Mutating a nanobody against a YcfA protein

The target was the predicted RNA binding protein YcfA (HicA-like family) from Sphingomonas laterariae.

Target sequence: MNVYYLLALAFERVYTIHTKGDEGMKSREVIKILKKAGWIEQRQSGSHKQFRHPDQPERGVVTVPHPKAEMAIGTLKSIEDKSGVALR

Starting nanobody, numbered sequentially along the chain: QVQLVESGGGSVQAGGSLRLSCAASGSVSDLFPMGWFRQAPGKEREGVAALYIVVDRTYYANSVKGRFTVSLDNAKNTVYLQMNSLKPEDTALYYCAADPRAKGRLLSPEAYAYWGQGTQVTVSA

Modelled complex:
Amino acid sequence: MNVYYLLALAFERVYTIHTKGDEGMKSREVIKILKKAGWIEQRQSGSHKQFRHPDQPERGVVTVPHPKAEMAIGTLKSIEDKSGVALR
Amino acid sequence: QVQLVESGGGSVQAGGSLRLSCAASGSVSDLFPMGWFRQAPGKEREGVAALYIVVDRTYYANSVKGRFTVSLDNAKNTVYLQMNSLKPEDTALYYCAADPRAKGRLLSPEAYAYWGQGTQVTVSA
């Protein structure tokens, strides 16, 4: 039995026609992207979230200021460079 | 590993519509981000549209905004490119691409390591 067939029975079909595109990026969105790419949140400590990737220890800790309604472009570039994950 | 198979190409008259499909197999968690690209004979491969489903964001080249729409069918692990109001200059080989670890810009081919074989779209005047 195909596992994708079983997942299709469990999940409603969803189409996404419109998204935000070029709007400013929120810290919550950056965190979702990092988690999807395998980055694991460390223990919480205040206004910064810290992440490590178990398969990429050489990249160290990636820090995301949170909460932020709009991330500064320089901070996004720093996170992209440190994590290797495209944000935009 | 991710395998991508495009389909839905064909010939249409200007003003017509086509819907391309990109079916993914293997590790589906590696489909994000995803991009659509095209290459006309003698030209460089160029970004057309991209989807970052985890944050519900899409990106479009200026030449296709308002005419092309990306969508996702999670049940089939398939991304679509709906192409409306087609023009002869849209004639190209269309590719889908994926790489969850891509660095750089989502409409840049350098961001992606996994590519389909391409599907031809021909728009006659």

All structures and effects described here were computed, and none was confirmed by experiment.

The first candidate combined Y52K, V55L, T58I and G104D. Nanobody Y52 had rested against target I33 and L87 and hydrogen-bonded to the A86 backbone, V55 had met target E29 and I33, and T58 and G104 were peripheral. Predicted affinity was far lower, so the starting design remained the current lead. No reliable complex emerged; burying a charged lysine among hydrophobic side chains is one possible cause.

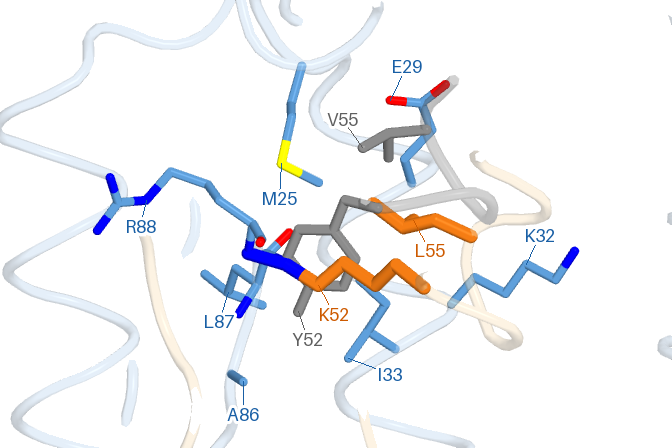
Y52K and V55L near target E29, I33, A86 and L87, with old side chains gray, new ones orange and target residues blue. These views use one predicted model apiece and draw its polar contacts as dashes; the text goes by what most predictions agree on, which may be fewer bonds.

V54L lengthened a CDR2 side chain that lay against target K32 and K36. It was predicted to boost binding and became the current lead. The leucine also reached target I33, probably covering more hydrophobic surface, while nanobody T58, Y59 and L106 gained contacts with target I17, L87 and A86, respectively.

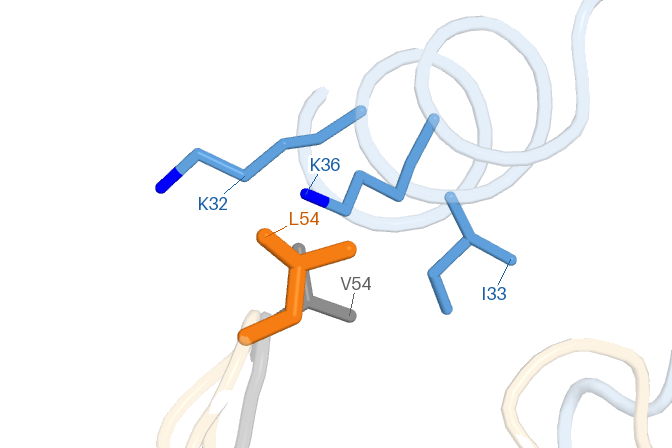
V54L beside target K32, I33 and K36.

Next came L54I, R57F, T58P and R105Y. Nanobody R57 had formed a salt bridge with target E29 and hydrogen bonds to the G21, E23 and G24 backbone. L54 had touched target K32, I33 and K36, T58 target I17 and G21, and R105 target R88. Predicted affinity decreased sharply, and the candidate could not be placed with confidence. Phenylalanine cannot reproduce the arginine's polar bonds, though any of the mutations may have contributed.

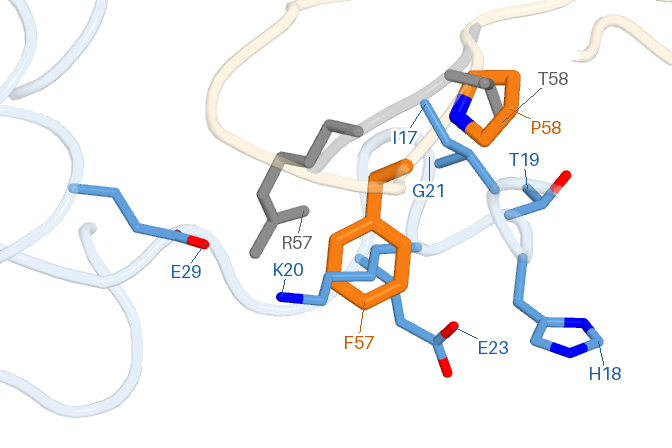
R57F and T58P near target I17, G21, E23 and E29.

L51V and L106I altered leucines that had contacted target I17 and target A86 and R88, respectively. The pair was predicted to weaken binding and was dropped. Isoleucine kept the contacts of position 106, whereas the shorter valine lost I17, which may have outweighed a new salt bridge from nanobody D30 to target K36.

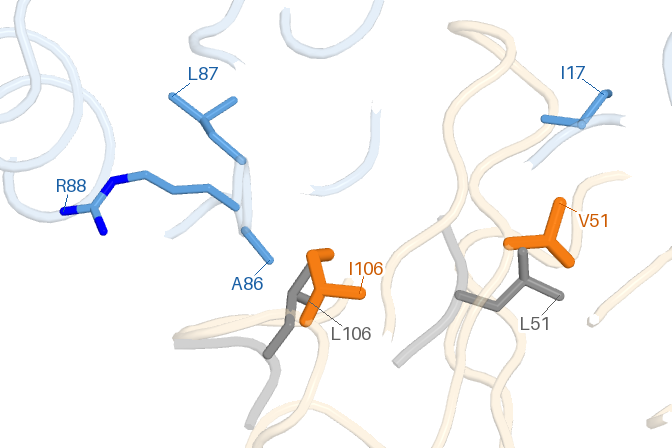
L106I and L51V with target I17, A86, L87 and R88.

Another candidate carried P33S, L54V, D99N and R101S. Of the replaced residues, only L54 had steadily touched the target, at K32, I33 and K36. Predicted affinity increased, making this the current lead. The nanobody shifted, with the restored valine keeping those contacts and CDR1 engaging: S29 made a backbone hydrogen bond to target K36, and F32 settled against target K36 and A37. Nanobody Y52 and Y59 lost their contacts with target L87. The other substituted positions stayed off the target, so they may have acted through loop shape.

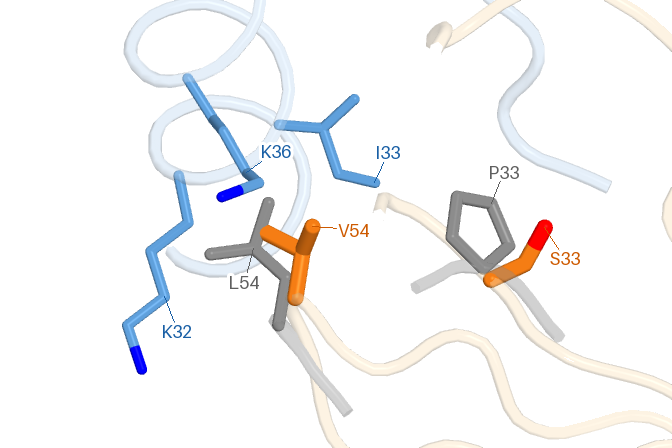
L54V and P33S with target K32, I33 and K36.

V28I and A111G changed residues with no lasting target contact. Together they were predicted to strengthen binding, and both passed into the current lead. Neither new residue engaged the target, but nanobody Y52 regained target L87, and nanobody K103 no longer sat near the similarly charged target R59. The benefit was presumably indirect.

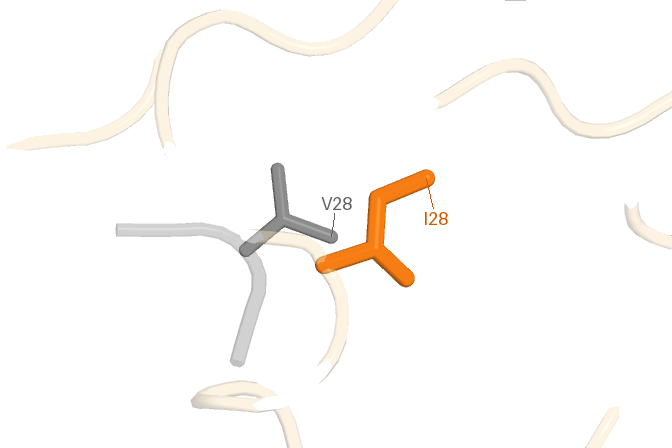
V28I, with no target residue close enough to be drawn.

L31G, V54P, A102L and L106E were then tried together. Nanobody L31 had grazed target K36, V54 had lain against target K32, I33 and K36, and L106 against target R88. A102 had touched target V85 and paired backbones with A86. The set was predicted to diminish binding greatly. No dependable arrangement was found, though proline might have distorted CDR2, or leucine crowded the backbone pairing.

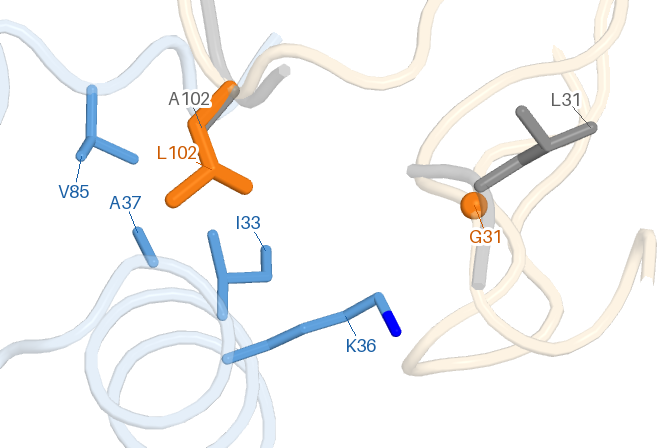
A102L and L31G near target I33, K36, A37 and V85.

The following candidate held D30S, F32L, R57K and L106F. Nanobody D30 had brushed target K36, F32 had covered target K36 and A37, and L106 had met target R88. R57 had bonded to target E29, E23 and G24 while lying along T19 and M25. Predicted affinity was much lower. In a shifted complex, lysine kept the salt bridge but lost E23 and T19, and nanobody A102 lost its hydrogen bond to target A86. Wider contacts from F106 apparently did not compensate.

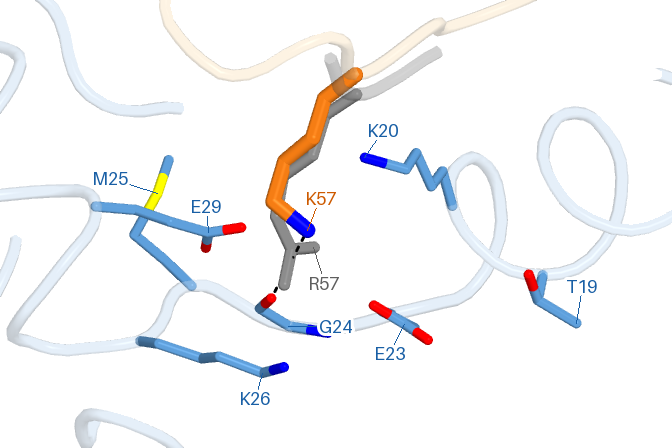
R57K among target T19, E23, G24, M25 and E29.

F32Y, D56F, R57H and T58I acted on the same F32 and R57 contacts, on D56 at the edge of target I17, and on T58, which hydrogen-bonded to the target backbone at I17 and T19. Predicted affinity fell steeply. Y32 moved to target I33, V85 and A86, while F56 and I58 met target H18. Histidine made a hydrogen bond to target E29 in place of the salt bridge, and isoleucine lacked threonine's hydroxyl, so weaker polar anchoring is a plausible explanation.

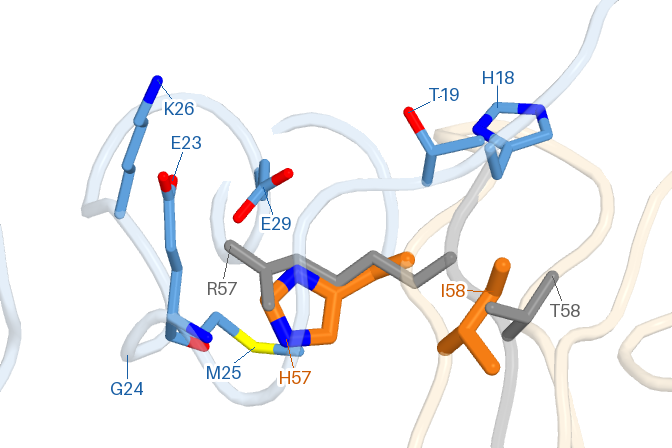
R57H and T58I near target H18, T19, E23 and E29.

Y52N, on its own, replaced the ring that contacted target I33 and L87 and bonded to the A86 backbone. It was predicted to weaken binding. Asparagine hardly reached I33 and L87 and lost the hydrogen bond, suggesting that this site needs tyrosine's length and nonpolar surface.

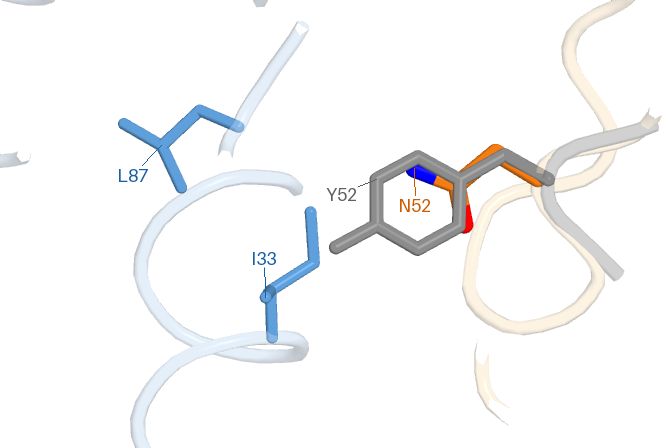
Y52N beside target I33 and L87.

D30N, F32P, Y52D and R57Y followed. Nanobody D30 had been marginal, F32 had covered target K36 and A37, Y52 had met target I33, A86 and L87, and R57 had held target E29 and the nearby loop. Predicted affinity was far lower, with no trustworthy placement. Removing several anchors at once was probably too much.

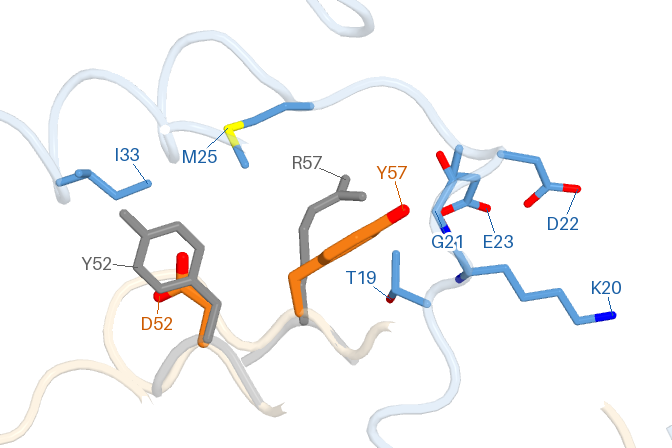
R57Y and Y52D near target T19, E23, M25 and I33.

D30Y and R105K replaced an aspartate that skimmed target K36 and an arginine that formed a salt bridge with target E80. Predicted affinity was essentially unchanged, and the current lead was kept. Tyrosine remained peripheral and lysine lost the bridge, which hints that this charge pair mattered little, although a new hydrogen bond from nanobody R57 to target G21 may have offset it.

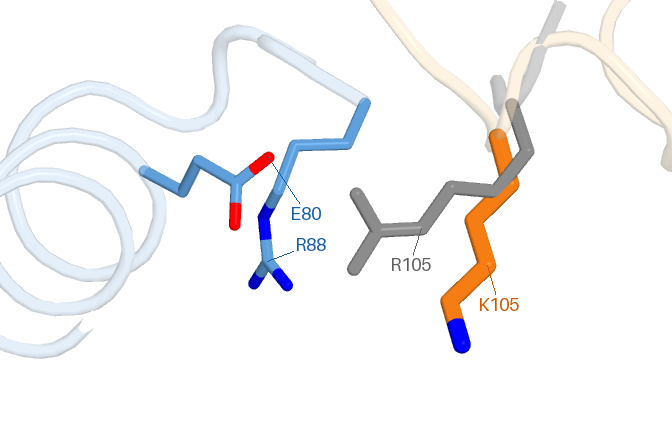
R105K with target E80 and R88.

F32P alone removed the ring lying over target K36 and A37. This mutation was predicted to diminish binding severely. Proline touched only K36, and nanobody S29, Y52 and A102 lost contacts with target K36, L87 and V85, respectively. A smaller, more constrained residue probably disturbed the seating of neighboring loops too.

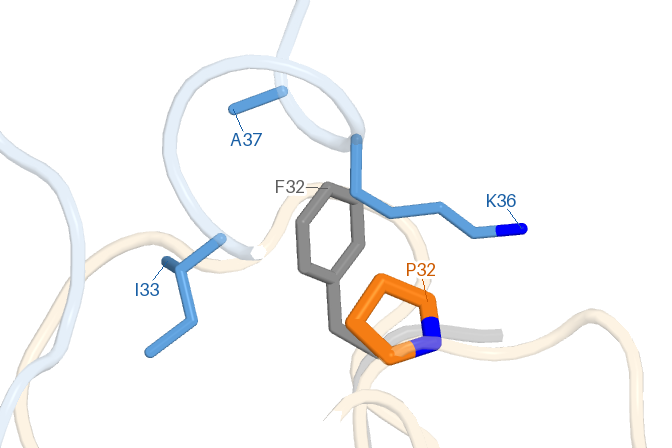
F32P beside target I33, K36 and A37.

A further candidate combined D30S, V55I, K103Y and G104L. Nanobody V55 had contacted target E29 and I33, while the others had only fringed the target. Predicted affinity decreased markedly. Yet isoleucine kept valine's contacts, and Y103 gained a hydrogen bond to target Q56 and contacts with G84 and V85. The contacts do not explain the loss, though replacing glycine could have strained CDR3.

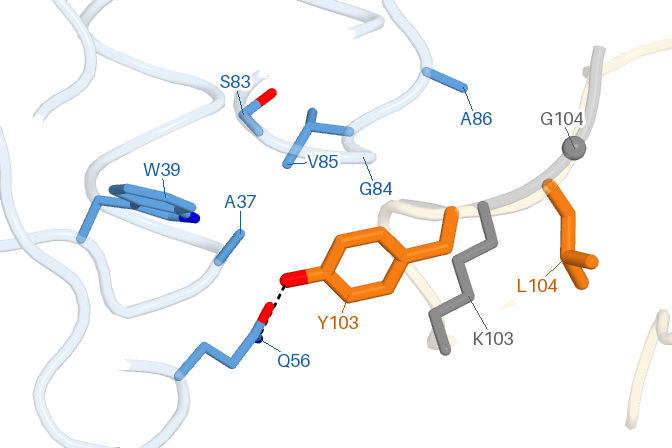
K103Y and G104L near target Q56, G84, V85 and A86.

V54N put a polar amide where valine had met target K32, I33 and K36. Predicted affinity was much lower. Asparagine scarcely brushed K36, the nanobody shifted, and its F32 left target A37. This patch, formed by isoleucine and the hydrocarbon stems of the lysines, seems to need a nonpolar partner.

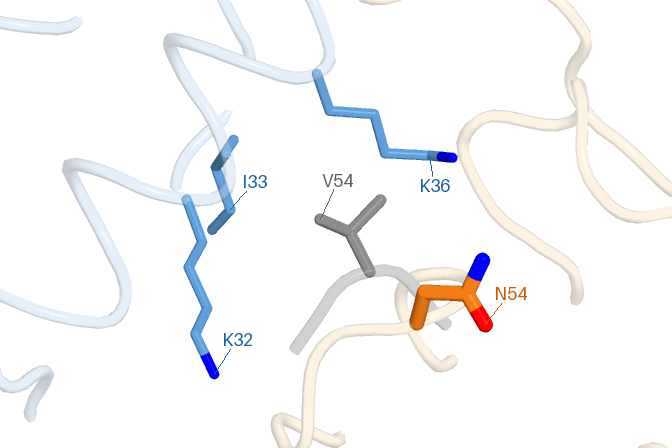
V54N beside target K32, I33 and K36.

G104P and L106A changed a glycine at the margin of target A86 and the leucine lying against target R88. They were predicted to weaken binding substantially. Alanine made a backbone hydrogen bond with R88 but lost the side-chain packing, and nanobody K103 again approached the positive target R59. Lost packing, a stiffer loop or both could be responsible.

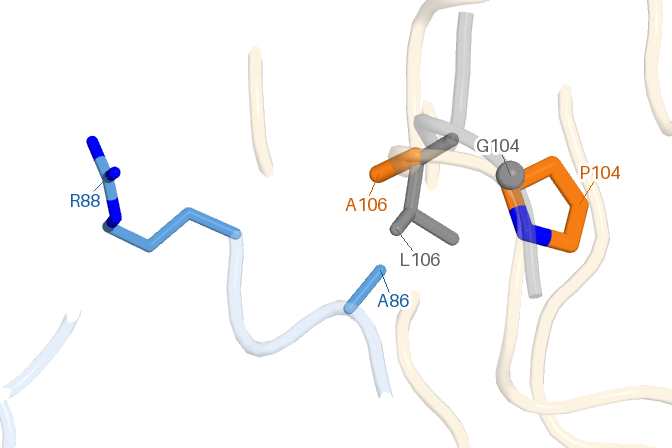
L106A and G104P with target A86 and R88.

R57S shortened the side chain that bridged to target E29, bonded to the E23 and G24 backbone, and lay along T19 and M25. By itself it was predicted to diminish binding drastically. Serine made only glancing contact with target K20 and E29, and the complex shifted. Arginine's reach, charge and hydrogen-bond donors probably all counted here.

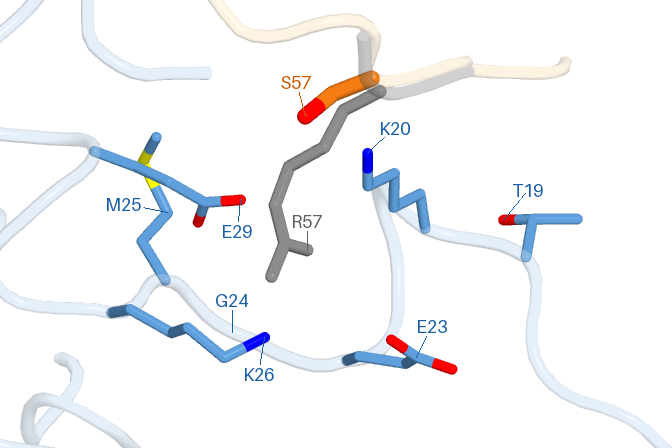
R57S among target T19, K20, E23, G24, M25 and E29.

The best design overall was the current lead, carrying V28I, P33S, D99N, R101S and A111G, with position 54 back at valine. Its predicted affinity was far higher than the start's, and its modelled interface was moderately confident. None of these mutated residues steadily touched the target, so they probably helped by positioning others.

Final sequence: QVQLVESGGGSVQAGGSLRLSCAASGSISDLFSMGWFRQAPGKEREGVAALYIVVDRTYYANSVKGRFTVSLDNAKNTVYLQMNSLKPEDTALYYCAANPSAKGRLLSPEGYAYWGQGTQVTVSA

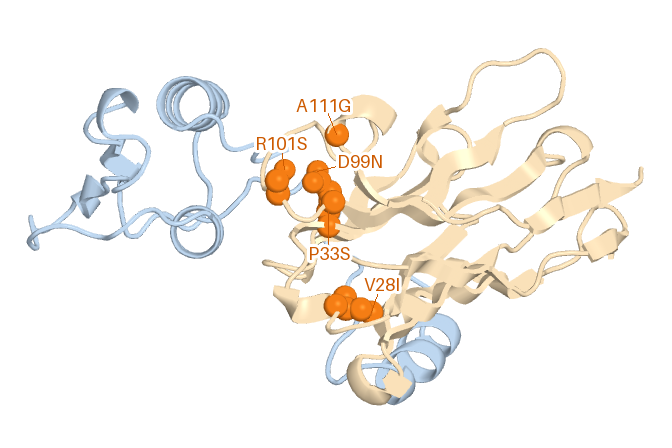
The whole final complex, with the target pale blue, the nanobody pale orange and side chains that differ from the start as orange spheres.

The predictions favored a binder that covers the target's helix from E29 to A37 and grips the loops on either side. Single mutations gave the clearest guidance: arginine at nanobody position 57 for target E29 and the E23 and G24 backbone, nonpolar valine or leucine at 54 for target K32, I33 and K36, phenylalanine at 32 for target K36 and A37, and tyrosine at 52 for target I33, A86 and L87. With less direct evidence, they favored keeping nanobody V55 against target E29 and I33, the T58 hydroxyl by the target I17 and T19 backbone, small A102 paired with target A86, and L106 against target R88. They disfavored short polar residues at 52, 54 and 57, proline at 32, and changing several anchors together. Every candidate that replaced G104 also had lower predicted affinity, though that change was never tested alone.